# A minibinder interface with a Cardiobacterium HAD hydrolase

The starting design is a 90-residue minibinder that sits with its fourth helix against the target, a HAD hydrolase (family IA, variant 3) from Cardiobacterium. All structures and binding effects here are computed predictions, not experimental measurements.

Target sequence: MKPVIKAVALDKDGVTFDTESLIYRAFRELIVREKLPLEPALFETLVGKPPEVYLKVLGEALGQEMALDDFIAHWFALRDTIFAEEGAPFMPGADRLIEYLHGAGVPLALVTGDFRRNVEQDFARCPRPELFQCFAVVISHDDVARPKPDPQPYQMAAAALGVAPENLLVVEDSPPGVLAAVEAGCRTLILPGYGMITADLAARAWRTVSHHDEVREIFDAHRA

Starting binder sequence: MSKEEAKKEFDELLEKAEKIVKKIRDGIISNEETNEILSKILIRMIHLAQKYGFKFKNISKLLEELDEAGFEEEFKYVRHFLDFYRYISR

Predicted complex (target, then binder):
Amino acid sequence: MKPVIKAVALDKDGVTFDTESLIYRAFRELIVREKLPLEPALFETLVGKPPEVYLKVLGEALGQEMALDDFIAHWFALRDTIFAEEGAPFMPGADRLIEYLHGAGVPLALVTGDFRRNVEQDFARCPRPELFQCFAVVISHDDVARPKPDPQPYQMAAAALGVAPENLLVVEDSPPGVLAAVEAGCRTLILPGYGMITADLAARAWRTVSHHDEVREIFDAHRA
Amino acid sequence: MSKEEAKKEFDELLEKAEKIVKKIRDGIISNEETNEILSKILIRMIHLAQKYGFKFKNISKLLEELDEAGFEEEFKYVRHFLDFYRYISR
């Protein structure tokens, strides 16, 4: 029997907002600002490396120009400054997907491990703050007793949307989020991010997608 | 240092941090020296968690309690370290 989808739930970071781009931008801007002897592309070569390699490479590249701990603190402080002043961009295609689903009358939830105040700030600062109103349900850290990877957040989202979990399409990018959604019995789509999702966990999801347009295509093919 | 010795140190530091955070929440203490001591405890816990694979959850909870008590700015540098070590640990 063909799965039937009646509602959609989106994760916030890595699915709705491209918060990772702020980390990269802050890295590049700090190097330029402080005239550090680092190549901007160095960051990309470290993704996925063990922590001891990451720290050693950064420390050696910095040399005596800046202490590693000072670099780290300034890097993430600059990320926060950029976020406070400009917000985070949407993931490519996320704004169009949200707009499409809302315009089509599809019940839409945001399910995040972040605090509600941060959700509200993210949308207030984003390029299209009006899209926050497209979410009929927001399940944040404040709402749950058992956060991801516990299924509770997605069970609550399905209940609040008035759908059975198997009729809720979930888009997630992280191991805890994917596990939460599959344990809730939801139709789980993996949008790969920087986090590693094991083959065993991925096999429990419905599908892996590469972009938000595929989410729309899958929804349209299975809509009630 | 063994993982068992690190866990013992982590648990002892957690107990210390919980007591200090409770006093701050209760309005009993709030000064630069105490905030500096607590920051050093939390940073040490972050390093132990990253190195030996302990969860950051207890550290995150303490920072949330400090934020709720109105001390977000005093401990934002600790949050930057936590964010970095979470980032490189995923």

Along helix 4, binder Tyr77, His80, Phe81, Phe84, Tyr85 and Ile88 cover a largely nonpolar, helical face of the target. Binder Tyr87 and Arg90 reach target Glu20. From helix 3, binder Glu64 and Asp67 meet target Phe115 and Arg117, respectively.

Each variant is made from, and compared with, the best design so far, called the incumbent.

## Helix 4 and the nonpolar face

Binder Phe84 to Val replaces a ring nestled among target Leu55, Ile72, Trp75 and Phe76. The variant is predicted to bind far more loosely than the incumbent. It has no reliable modelled placement, but valine is probably too short to fill this hydrophobic site, and its branched side chain is less suited to a helix.

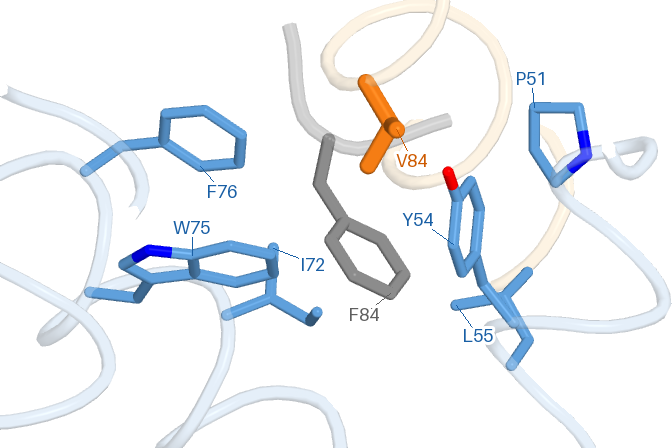
Binder Phe84 (gray) to Val (orange), with target Pro51, Tyr54, Leu55, Ile72, Trp75 and Phe76 in blue. The close-ups each come from a single predicted structure, whose polar contacts are dashed; only those that persist from model to model count as bonds in the text.

Binder Ile88 to Lys and Arg90 to Glu change the end of helix 4 and its tail, where Ile88 rests on target Pro51 and Tyr54 and Arg90 forms a salt bridge with target Glu20. With the incumbent as the baseline, the pair sharply lowers predicted affinity. The bound arrangement becomes uncertain. A charge on a nonpolar patch and an acid facing another acid are both plausible causes.

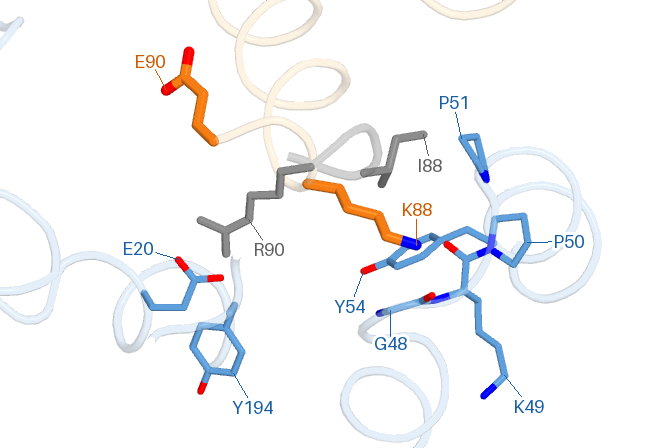
Binder Ile88 to Lys and Arg90 to Glu, overlaid on the earlier pose near target Glu20, Pro51 and Tyr54.

Binder Tyr77 to His alters a contact with target Ala73, while the accompanying Asp83 to Met replaces a residue that touches target Phe76 and pairs with target Arg79. Together they render the binder much less potent in predicted binding. No dependable complex emerges. The loss of a salt bridge or the smaller ring could be responsible, and this variant cannot separate them.

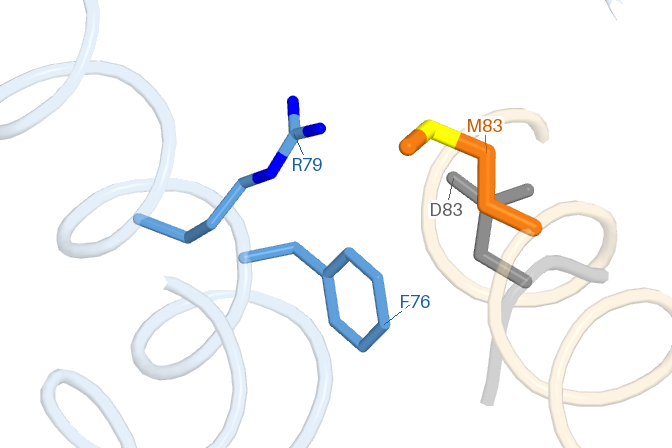
Binder Asp83 to Met, with target Phe76 and Arg79.

## Helix 3 and neighbouring helix 4 positions

Binder Glu64 to Val comes with His80 to Leu. Glu64 lies against target Phe115, and His80 covers target Phe76 and Ala77 while hydrogen bonding to target Asp80. The computed strength of binding shrinks greatly, so the starting design remains the incumbent. The variant cannot be placed with confidence. Leucine cannot supply histidine's hydrogen bond, which may contribute, though the valine may also be costly.

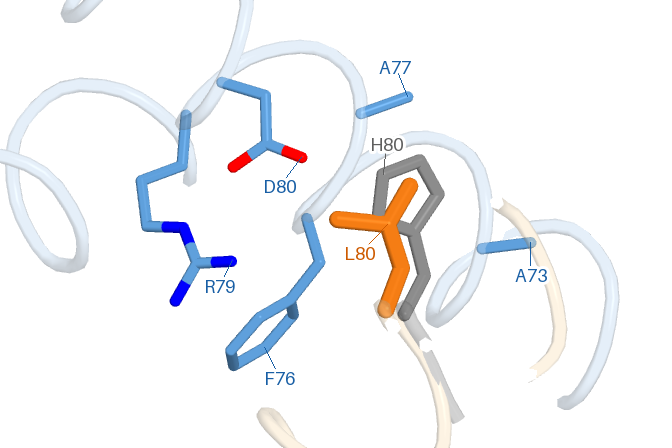
Binder His80 to Leu, overlaid on the earlier pose beside target Phe76, Ala77 and Asp80.

Binder Glu64 to Asn puts a shorter, neutral side chain in place of the acid that touches target Phe115. In terms of predicted binding, it is a large improvement, and the variant becomes the incumbent.

Asn64 only grazes target Arg117 and Asp142, but contacts shift elsewhere. Binder Gln50 meets target Pro51, binder Phe56 settles on target Phe115, and binder Lys57 hydrogen bonds to the backbone of target Val144. Meanwhile, binder Asp83 leaves target Arg79, and binder Tyr87 leaves target Phe43. The benefit seems indirect: removing a negative charge near target Asp142 may let helix 3 seat better.

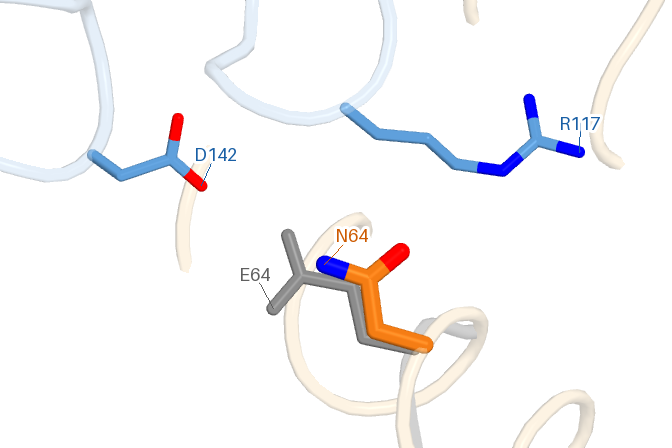
Binder Glu64 to Asn near target Arg117 and Asp142, with the old binder overlaid on the new pose.

Binder Phe56 to Arg and Arg79 to Glu replace the ring on target Phe115 and a helix 4 arginine that lies against the similarly charged target Arg117. The affinity predicted for this pair trails that of the incumbent. Neither new residue holds a stable contact, and binder Lys57 loses its bond to target Val144, although binder His47 and Tyr77 gain hydrogen bonds to target Asp69 and Asp70. Lost aromatic packing is a plausible cost, but either mutation could contribute.

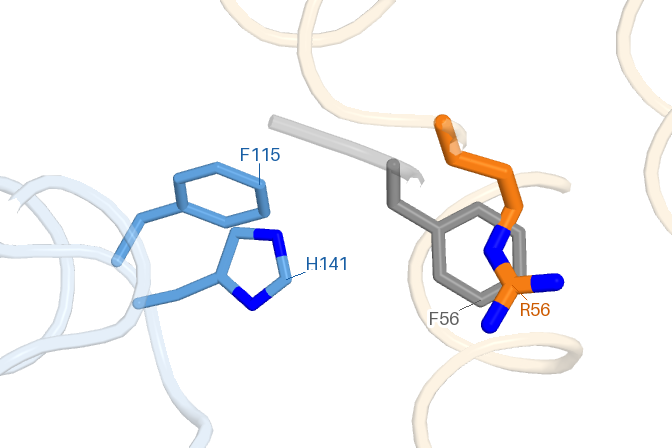
Binder Phe56 to Arg, with target Phe115 and His141.

## Around target Phe76 and Pro51

Binder Asp83 to Met is combined with Ile88 to Val. In the incumbent, Asp83 touches target Phe76 and hydrogen bonds to target Asn118, close to the negative charge of target Asp80. Binder Ile88 spans target Pro51, Tyr54 and Leu55. This variant is expected to be a much looser binder than the incumbent. Its position on the target is unresolved. Methionine gives up aspartate's polar bonding and valine offers less nonpolar surface, and either may matter.

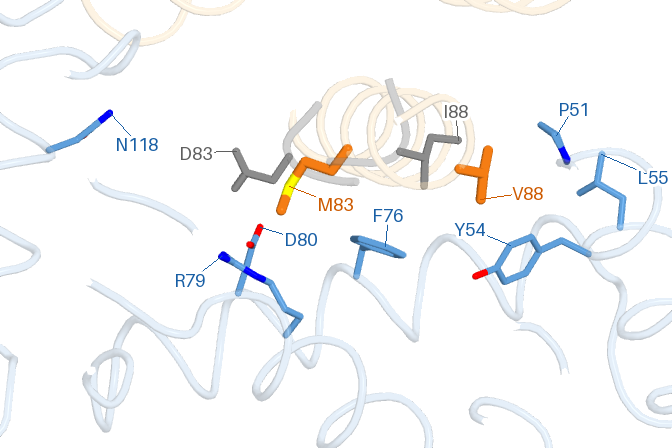
Binder Ile88 to Val and Asp83 to Met, with target Pro51, Tyr54, Leu55, Phe76 and Asn118.

Binder Asp83 to Trp and Ser89 to Val replace the same aspartate, between target Phe76 and Asn118, and a serine that just brushes target Pro51. Relative to the incumbent, they lower modelled affinity steeply. There is no trustworthy structure to inspect. Every variant with a larger, nonpolar residue at binder position 83 fares badly, suggesting a need for a small polar group, although each carries a second mutation.

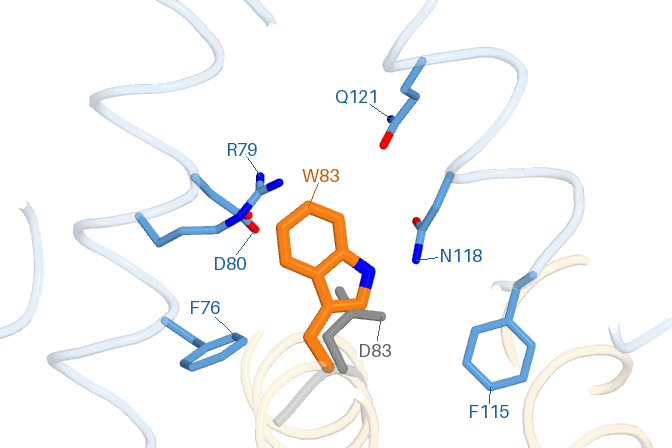
Binder Asp83 to Trp, overlaid on the earlier pose among target Phe76, Arg79, Asp80, Phe115 and Asn118.

Binder Phe56 to His and Phe84 to Ile change the ring on target Phe115 and the ring now surrounded by target Tyr54, Leu55, Ile72, Trp75 and Phe76. The mutations are predicted to leave the binder far less potent at binding. No well-defined complex results. Given the earlier valine result, isoleucine probably also fails to fill the space of Phe84, while the histidine's share is unknown.

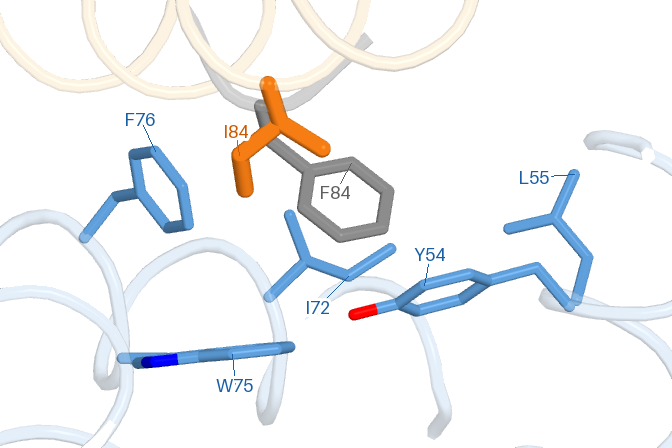
Binder Phe84 to Ile, overlaid on the earlier pose among target Tyr54, Leu55, Ile72, Trp75 and Phe76.

## The target's Asp69 edge and Gly113 loop

Binder Phe81 to Leu and Arg86 to Asn affect opposite flanks of helix 4. Phe81 touches target Asp69 and Ala73. Binder Arg86 lies along target Gly113, Asp114 and Phe115, forming salt bridges with target Asp13 and Asp114. For this variant, predicted binding strength grows, and both mutations join Asn64 in the incumbent.

Leu81 keeps the old contacts and also reaches target Ile72, while Asn86 hydrogen bonds to the backbone of target Gly113 and stays against Phe115. Binder His47 gains a hydrogen bond to target Asp69, as does the backbone of binder Phe56 to target His141. Binder Arg90 leaves target Glu20 and, in this design, pairs with target Asp13 and Asp114. The smaller side chains may allow a closer fit, but neither can take the credit alone.

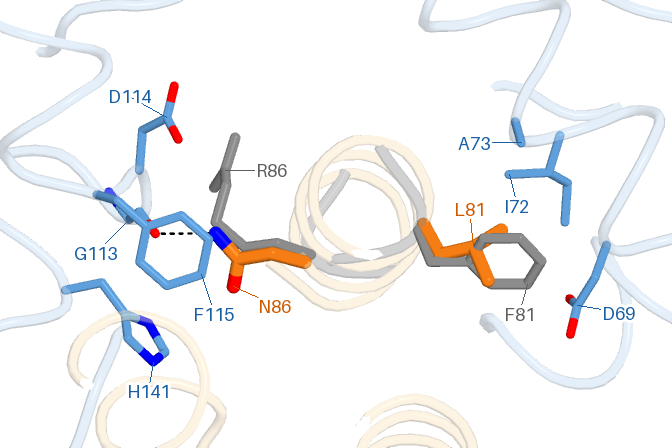
Binder Arg86 to Asn and Phe81 to Leu, with target Asp69, Ile72, Ala73, Gly113, Asp114 and Phe115.

Binder Leu81 to Lys and Ile88 to Val change the leucine on target Asp69, Ile72 and Ala73 and the isoleucine on target Pro51, Tyr54 and Leu55. In computed binding, this is a step backward from the incumbent. Lys81 forms a salt bridge with target Asp69 but loses Ile72, and Val88 no longer reaches target Leu55. The new charge pair apparently does not repay the lost hydrophobic packing.

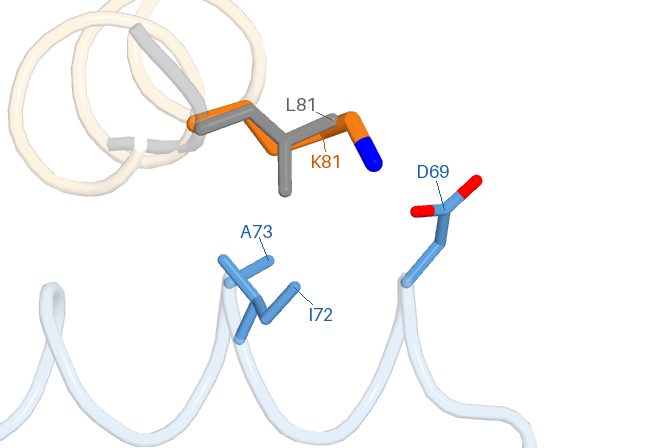
Binder Leu81 to Lys, with target Asp69, Ile72 and Ala73.

Binder Asn86 to Leu replaces the amide that bonds to target Gly113 and rests on target Phe115. The resulting predicted affinity roughly equals that of the incumbent, which keeps Asn86. Leu86 lies against target Asp114, Phe115 and His141, while binder Phe56 loses its hold on His141. Added nonpolar contact seems to offset the lost hydrogen bonds.

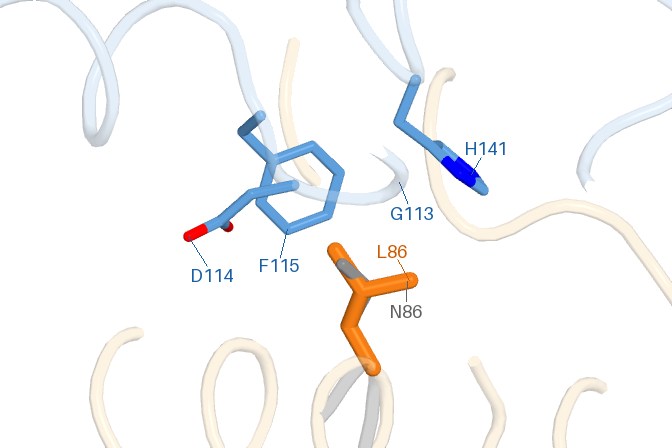
Binder Asn86 to Leu, with target Gly113, Asp114, Phe115 and His141.

Binder Tyr85 to Phe removes the hydroxyl from a residue that contacts target Leu55 and Ile72 and hydrogen bonds to target Asp69. The modelled binding is far looser than the incumbent's. No convincing bound position remains. Since only the hydroxyl differs, its bond to Asp69 is likely an important anchor.

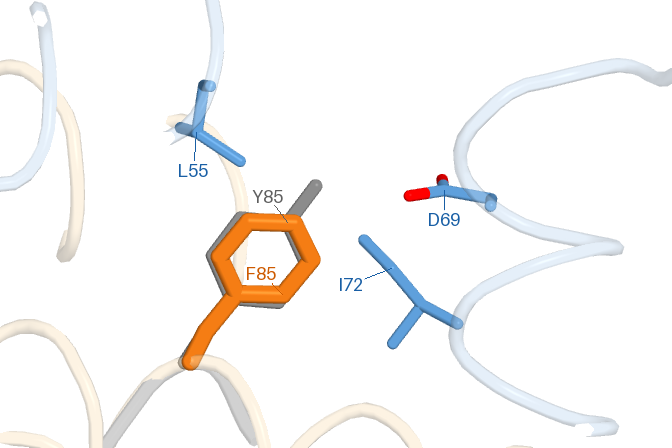
Binder Tyr85 to Phe, overlaid on the earlier pose beside target Leu55, Asp69 and Ile72.

## The rims at target Arg117 and Pro51

Binder Arg79 to Gln neutralizes the side chain lying against target Arg117. Against the incumbent baseline, it greatly lowers predicted affinity. Gln79 makes only glancing contact with Arg117. Binder Phe56 and Lys57 lose their hydrogen bonds to target His141 and Val144, although binder Arg90 regains target Glu20. Arginines can stack despite their like charges, and such packing may help hold helix 3 in place. The earlier variant containing Glu79 also loses both this packing and the Lys57 bond.

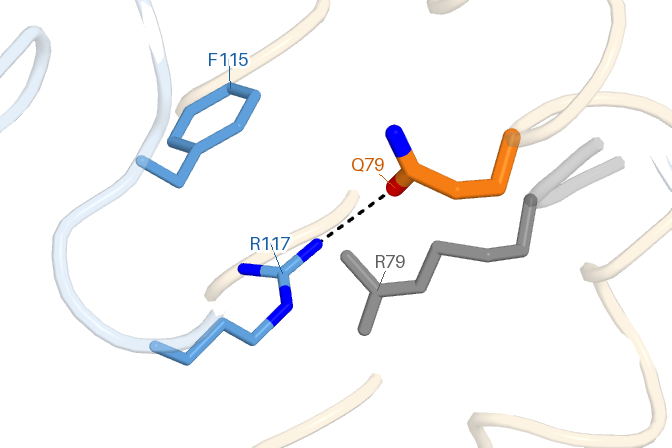
Binder Arg79 to Gln, with target Phe115 and Arg117.

Binder Ser89 to Met lengthens a side chain that scarcely reaches target Pro51. It renders the binder neither more nor less potent in predicted binding, and the incumbent stands. Met89 rests on Pro51 while binder Gln50 loses that contact, so one may simply substitute for the other.

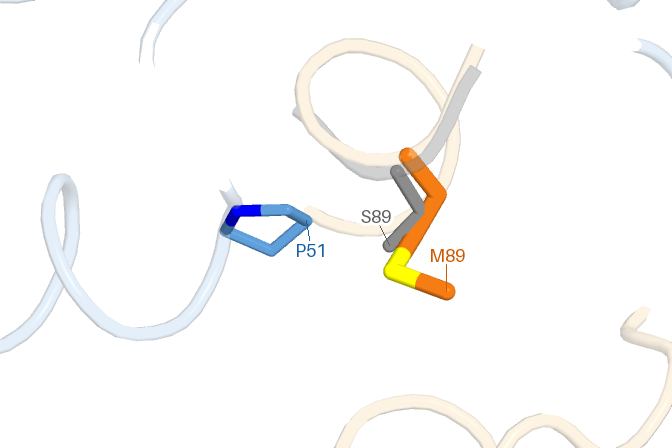
Binder Ser89 to Met, with target Pro51.

## The whole interface

The best design of the series carries Glu64 to Asn, Phe81 to Leu and Arg86 to Asn. It is predicted to bind far better than the starting design, and its interface is modelled with confidence.

Final binder sequence: MSKEEAKKEFDELLEKAEKIVKKIRDGIISNEETNEILSKILIRMIHLAQKYGFKFKNISKLLNELDEAGFEEEFKYVRHLLDFYNYISR

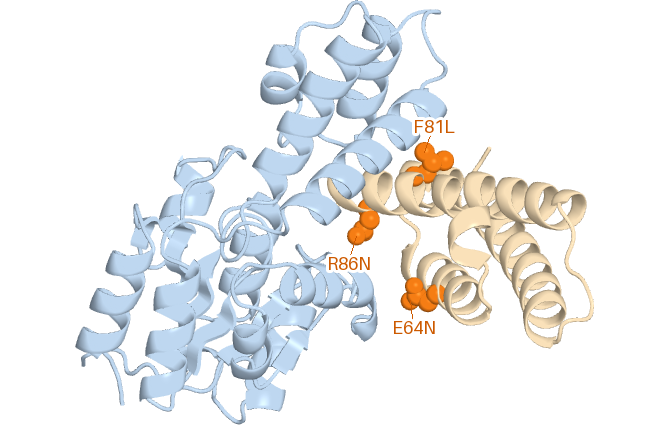
The final complex, with the target pale blue, the binder pale orange and the side chains that differ from the start as orange spheres.

The predictions favor a hydrophobic core on binder helix 4, edged with hydrogen bonds. The clearest preferences are the Phe84 ring in the site around target Trp75 and Phe76, and the Tyr85 hydroxyl directed at target Asp69. Variants with paired mutations also support nonpolar Leu81 and Ile88, hydrogen-bonding His80 and Asp83, and aromatic Phe56 against target Phe115.

Near target Arg117, the predictions favor neutral asparagine over glutamate at binder position 64, and a long arginine at binder position 79. Binder position 86 accepts asparagine or leucine, and position 89 accepts serine or methionine. The changes to avoid are shrinking the side chain at binder position 84 or 88, placing charges on the nonpolar face, putting bulky hydrophobic residues at position 83, and removing a contact merely because it brings like charges together.